Substitutions in a minibinder against bacterial symmetrical bis(5'-nucleosyl)-tetraphosphatase

The target is the symmetrical bis(5'-nucleosyl)-tetraphosphatase from bacteria.

Target sequence: MNIEKAKRLAKEKLPEKRYNHSLRVAETAIKLAEIYDGDTSKVELAGVLHDFCKYDDLGKMYQIVRQYELGNDLLSYGSEILHGPVCAAIMEHEYGINDEEVLMAIKYHTTGRQQMTKTEKLIFIADYIEPGRTIPGVDDIRDMAYNQGSLDKTIYEISKRTVLFLIQKDITVYNKTIDCLNYYNYSDERIKDD

Starting minibinder sequence: DEKEELLELFEEMFEIAEEGKEDGKSFQEIYNLAVDKFEDDFELALVFDHVFNSVLNKSGESLDDKVDSFSKKFKDFLFDEFEDS

Every structure and outcome described here is a computational prediction, not a laboratory measurement.

1. With E39R applied, predicted binding to the target is greatly reduced. In the starting design, binder E39 lies in the loop between helices 2 and 3 and forms salt bridges with target R18 and K54, although it is also near the like charge of target E80. The variant cannot be placed reliably on the target, so its contacts are unknown. Arginine presumably turns attraction to the two basic residues into repulsion. The starting design remains the current lead.

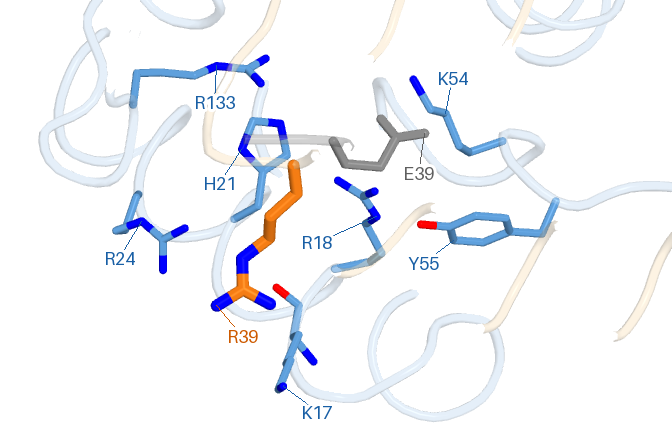
E39R beside target R18, K54 and R133, with the old side chain in gray, the new one in orange and target residues in blue. The close-ups each come from a single predicted structure, whose polar contacts are dashed; only those that persist from model to model count as bonds in the text.

2. The computed annotation for F77W is approximately affinity-neutral. F77, in binder helix 4, rests against target K169 and I171 and hydrogen-bonds to K169 through its backbone. Tryptophan stays against K169, exchanges I171 for target F165 and gives up the hydrogen bond, while binder E43 loses its bond to target Y128. The larger ring seems to trade one set of contacts for another of similar value, and it is not carried forward.

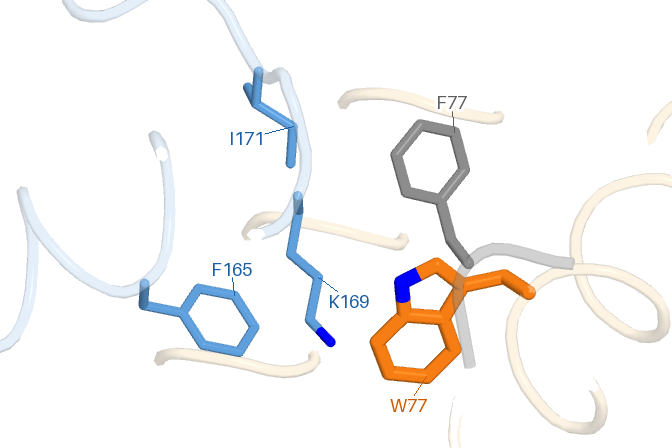
F77W with target F165, K169 and I171.

3. With F48M, the modelled hold of the binder on the target tightens greatly. Neither phenylalanine nor methionine makes a persistent target contact from this position in helix 3. Elsewhere, the backbone of binder K37 gains a hydrogen bond to target K17, and binder L46 shifts from target E80 to the more suitably nonpolar F165. Against this, binder E43 loses its bond to target Y128, and binder D40 approaches the like charge of target E130. The flexible methionine may change how the binder's helices settle, but the contacts do not establish a cause. This variant becomes the current lead.

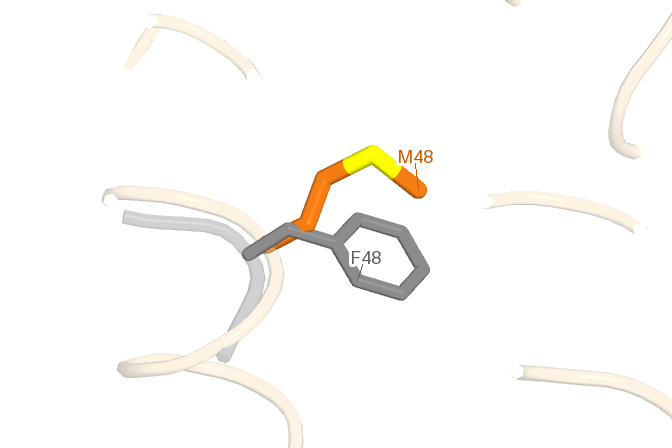
F48M, with no target residue near enough to be shown.

4. D41H appears detrimental to predicted binding. D41, in the binder loop before helix 3, only grazes target T134, I135 and P136. Histidine settles against P136, but binder L46 moves off target F165 and back to E80. The new ring contact may not compensate for that shift or for the removal of aspartate, which often stabilizes the start of a helix. D41 is retained.

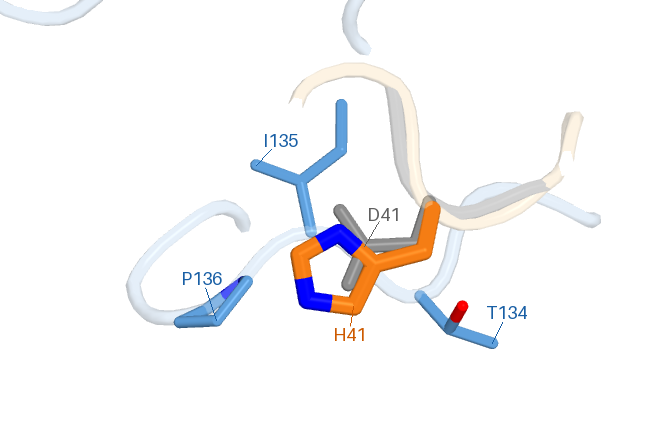
D41H alongside target T134, I135 and P136.

5. Carrying L46W, the binder is predicted to bind much more weakly than the current lead. L46, in binder helix 3, lies against the hydrophobic target pair F165 and L166. Tryptophan keeps L166 but meets target I81 in place of F165. Binder Q28 also parts from target L58, while binder D36 gains contact with target K17. The indole is probably too bulky to sit where leucine does, and L46 is kept.

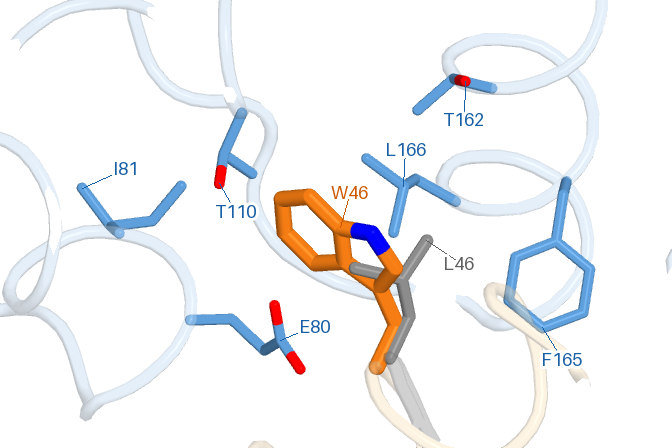
L46W among target E80, I81, F165 and L166.

6. When introduced into this binder, L46V severely impairs computed binding. Valine still touches target F165 but no longer reaches L166. In helix 2, binder Q28 loses its packing with target D57 and L58, and binder D36 loses a salt bridge with target R18. Together with the tryptophan result, this suggests that hydrophobicity alone is insufficient and that the side chain must span both F165 and L166. The current lead is unchanged.

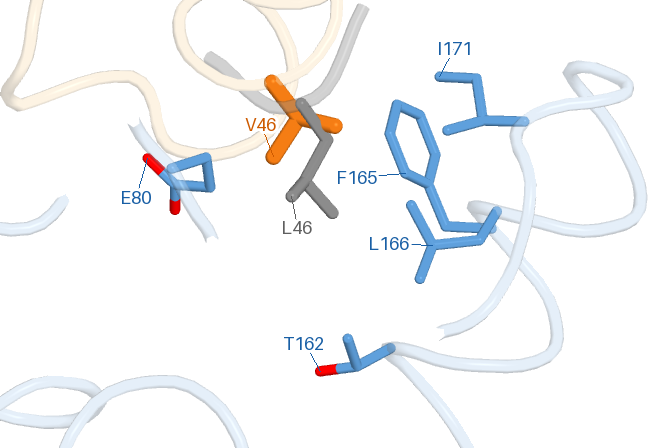
L46V near target F165, L166 and I171.

7. With E39Y applied, binding to the target is expected to be sharply reduced. Tyrosine preserves the binder loop's backbone hydrogen bond to target R133 and lies against target K17, R18 and H21, but it cannot form the salt bridge with target K54. The links from binder D36 to target R18 and from binder K37 to target K17 also disappear. As with arginine, the likely problem is the removal of a negative charge from a basic patch, which added packing does not offset. E39 is retained.

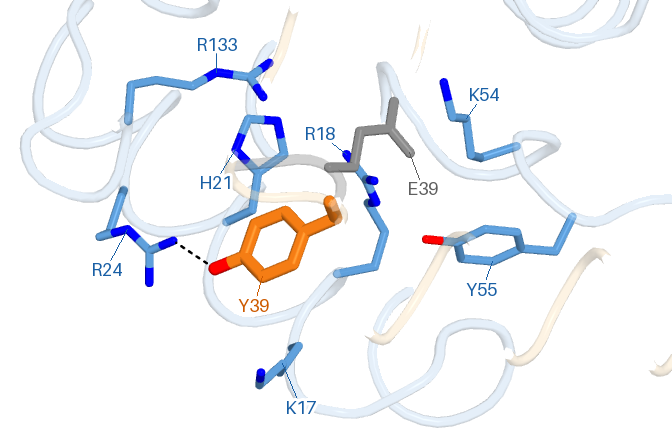
E39Y with target K17, R18, H21 and K54.

8. The computed annotation for F38L is strongly affinity-reducing. F38, at the end of binder helix 2, makes only glancing contact with target K17, and leucine has no consistent target partner. Farther along the helix, binder Q28 loses its packing with target D57 and L58. Direct contacts do not explain so large an effect, although the aromatic ring may help support the helix and the adjoining loop. The substitution is not adopted.

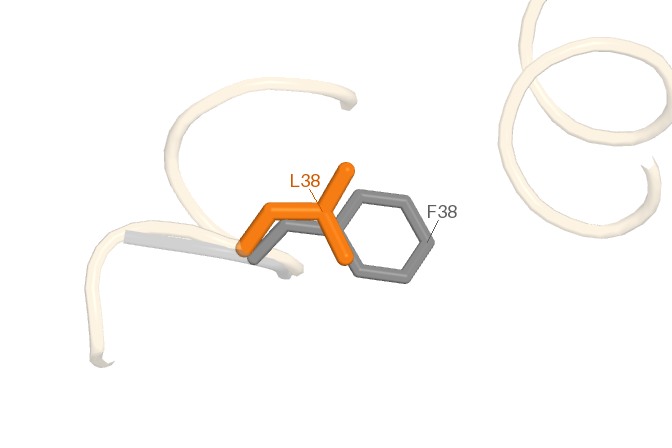
F38L, with no target residue within drawing range.

9. With D36I, the modelled hold of the binder on the target is essentially unchanged. D36, in binder helix 2, touches target P15 and Y55, hydrogen-bonds to Y55 and pairs with target R18. Isoleucine forfeits these side-chain polar interactions but keeps the packing, and it adds both packing and a backbone hydrogen bond with target K17. Binder E39 now supplies a hydrogen bond to target Y55. The gains plausibly balance the losses, and the current lead keeps D36.

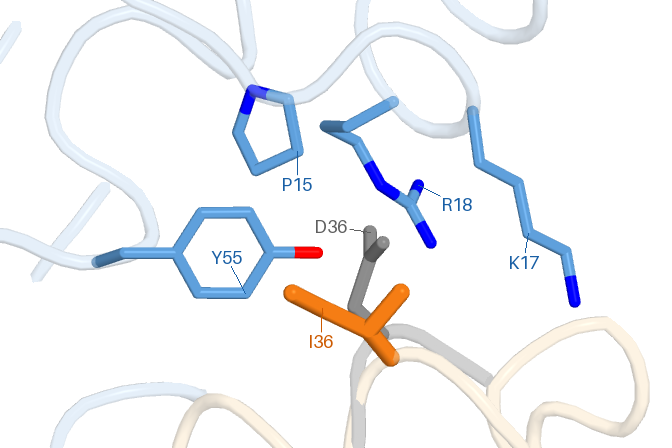
D36I beside target P15, K17, R18 and Y55.

10. N53D appears highly detrimental to predicted binding. N53, in binder helix 3, only skims target L58, Y77 and G78. Aspartate engages more closely, contacting target L58, G78 and S79 and hydrogen-bonding to both the backbone and side chain of S79. However, binder Q28 loses its packing with target L58, and binder D36 loses its polar links to target R18 and Y55. The local gain may come at the expense of helix 2, or carry a cost for partly burying a charge. N53 is retained.

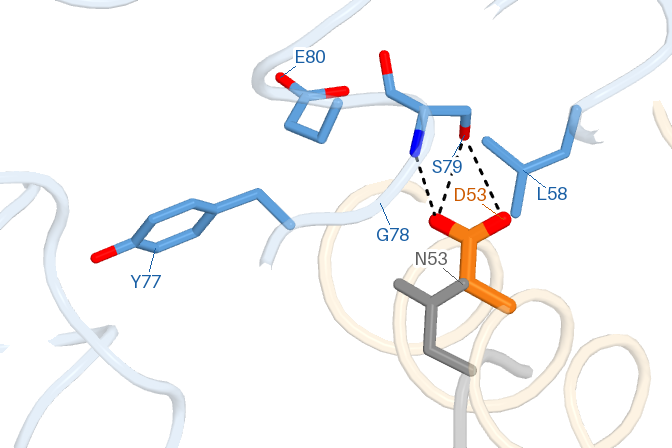
N53D near target L58, G78, S79 and E80.

11. Carrying D36T, the design is predicted to be a far weaker binder than the current lead. Threonine makes only a backbone hydrogen bond to target K17, losing aspartate's contacts with target P15, R18 and Y55. Binder E39 gains a hydrogen bond to target Y55 but loses its salt bridge with target K54. Because isoleucine is tolerated, the missing charge alone is an unlikely explanation, and the loss of packing against P15 and Y55 may matter more. The substitution is not carried forward.

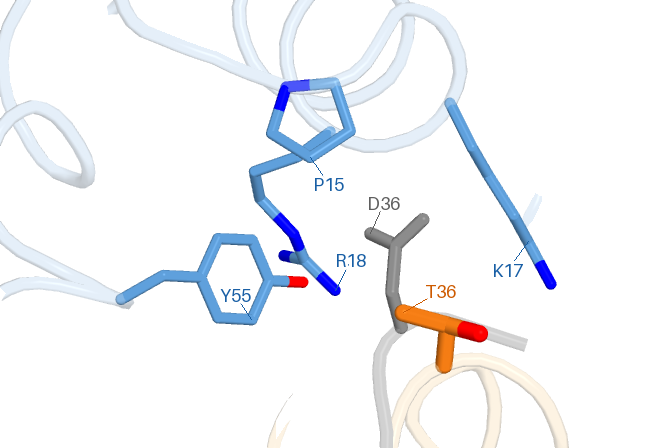
D36T with target P15, K17, R18 and Y55.

12. When introduced into this binder, E43G greatly impairs modelled binding. E43, early in binder helix 3, leans against target F165, which glycine scarcely reaches. Binder L46 also loses F165, and binder K37 loses its backbone bond to target K17. Removing the side chain probably leaves this hydrophobic surface poorly covered, and glycine may also destabilize the helix. The current lead stands.

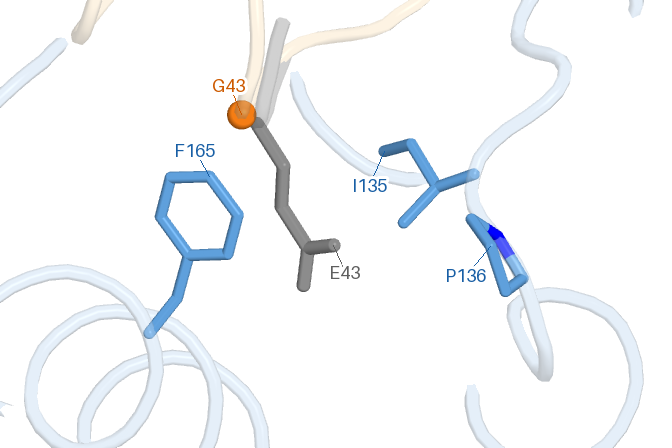
E43G near target I135, P136 and F165.

13. With E43Y applied, predicted binding to the target is enhanced. Whereas glutamate contacts only target F165, tyrosine fits among target Y128, I135, R161, T162 and F165. It also hydrogen-bonds to Y128 and to both the side chain and backbone of T162. Nearby, binder E39 gains a hydrogen bond to target Y55. An aromatic ring with a polar tip seems well matched to a pocket offering both nonpolar walls and hydroxyl partners. This variant, carrying F48M and E43Y, becomes the current lead.

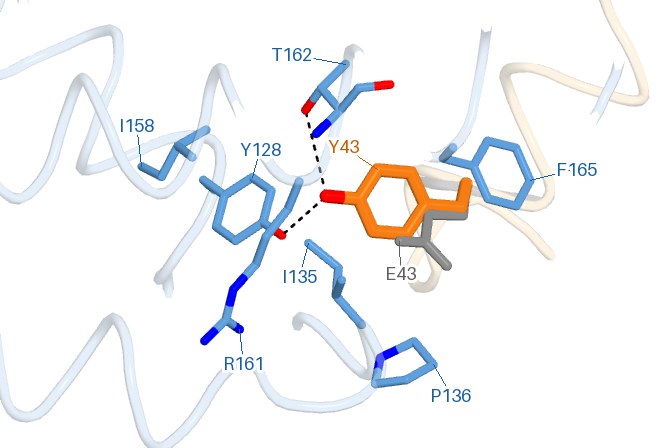
E43Y among target Y128, I135, R161, T162 and F165.

14. The computed annotation for E81D is roughly affinity-neutral. Binder E81, in the loop after helix 4, has no lasting contact with the target, whereas aspartate forms a salt bridge with target K169. Binder V35 and D36 gain contacts with target Y55, while binder E39 loses its hydrogen bond to that residue. A peripheral ion pair probably contributes little because water competes for both charges. E81 is retained.

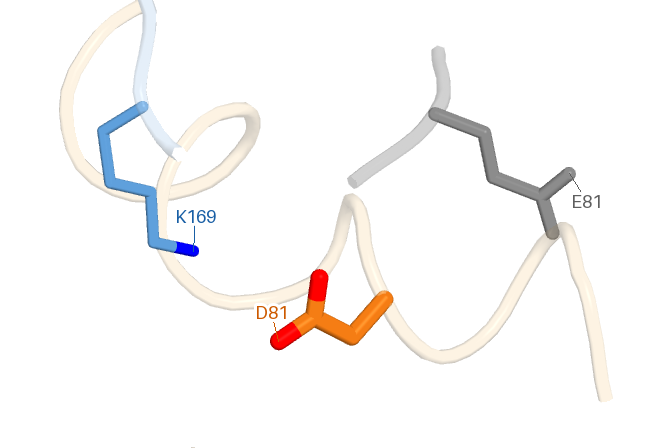
E81D and target K169, with the previous binder superimposed on the new pose.

15. With L46H, the modelled hold of the binder on the target loosens greatly. Histidine maintains contact with target L166 but loses F165, with no accompanying contact changes elsewhere. The polar imidazole is presumably a poor partner for this hydrophobic patch. Like tryptophan and valine, it engages only one member of the target pair that leucine bridges. The current lead keeps L46.

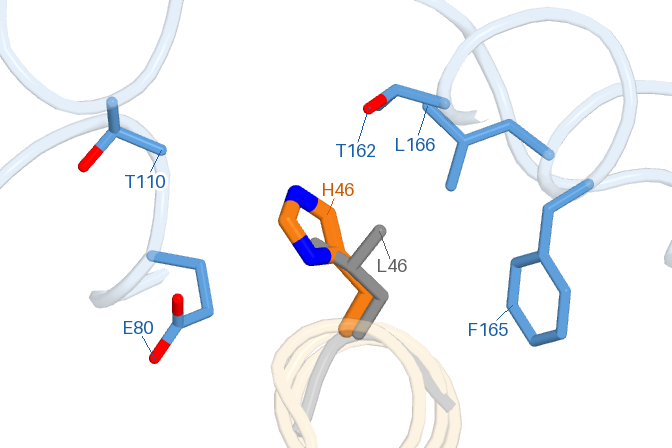
L46H beside target E80, F165 and L166.

16. N32L appears strongly detrimental to computed binding. N32, in binder helix 2, rests against target Y55 and hydrogen-bonds to its backbone. Leucine is similar in size and preserves the packing, but it has no amide to make the bond. Binder E39 also loses its salt bridge with target K54, and binder L46 separates from target F165. The hydrogen bond may therefore help align the wider interface. N32 is retained.

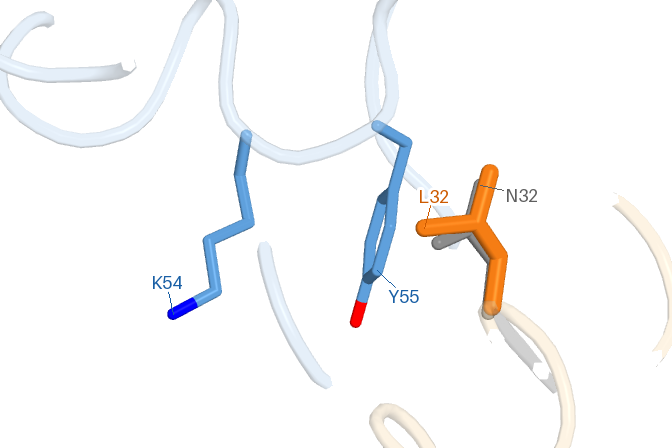
N32L with target K54 and Y55.

17. Carrying D36Y, the binder is expected to bind far more weakly than the current lead. Tyrosine keeps the packing with target P15 and Y55 and the backbone hydrogen bond to target K17. It adds packing against K17 and a bond to that residue's backbone, but gives up the hydrogen bond to Y55. Elsewhere, binder Q28 loses its bond to the backbone of target D56, and binder L46 loses target F165. The local contacts do not account for the outcome, but a ring much larger than isoleucine may displace other parts of the binder. D36 is kept.

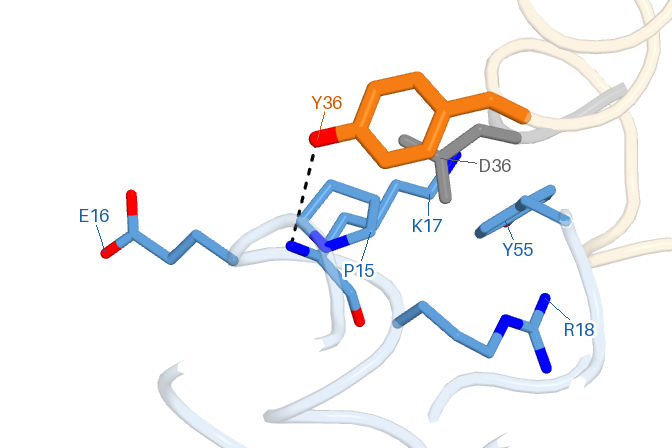
D36Y near target P15, K17, R18 and Y55.

18. When introduced into this binder, Y43V severely impairs predicted binding. Valine touches only target F165, losing tyrosine's packing with target Y128, I135, R161 and T162 along with its hydrogen bonds. Taken with glycine and glutamate, this suggests that the position rewards a side chain able to fill the pocket and reach its polar groups. Y43 is retained.

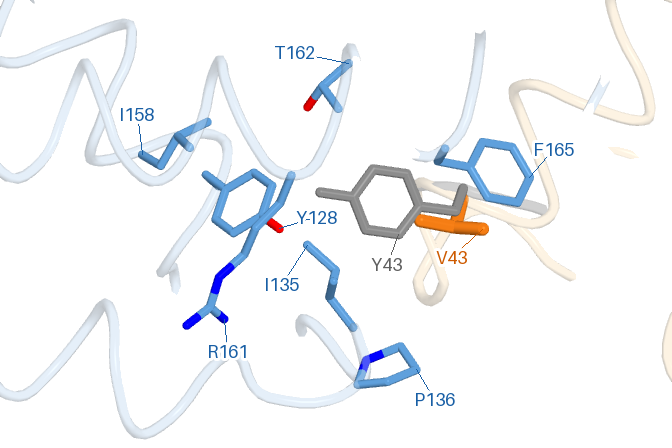
Y43V among target Y128, I135, R161, T162 and F165.

The best design overall is that of trial 13, which carries F48M and E43Y. It is predicted to bind far better than the starting design, and its interface is modelled with confidence.

Final minibinder sequence: DEKEELLELFEEMFEIAEEGKEDGKSFQEIYNLAVDKFEDDFYLALVMDHVFNSVLNKSGESLDDKVDSFSKKFKDFLFDEFEDS

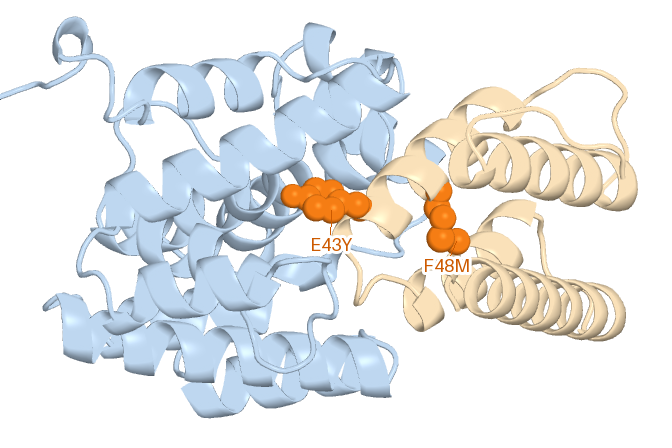
The final complex, with the target in pale blue, the binder in pale orange and the F48M and E43Y side chains as orange spheres.

The predictions favor a binder that covers the target's hydrophobic surface around F165 with closely fitted side chains from helix 3. Tyrosine is preferred at binder position 43, where it combines packing with hydrogen bonds to target Y128 and T162, and leucine at position 46, where it spans target F165 and L166. Binder Q28, D40, F42, V47, D49 and H50 also contact the target, but their preferences are untested.

On the polar side, the predictions favor glutamate at binder position 39, facing target R18 and K54, and asparagine at position 32, bonded to the backbone of target Y55. Binder position 36 accepts aspartate or isoleucine against target P15 and Y55, but not threonine or tyrosine. Binder M48 and F38 are favored despite having little or no target contact, whereas the conservative substitutions at positions 77 and 81 make little difference.

The predictions argue against removing the negative charge at binder position 39, placing small side chains at 43, or altering the size or polarity of L46. They also disfavor substitutions such as D41H, N53D and D36Y, which add local contacts while established ones are lost elsewhere.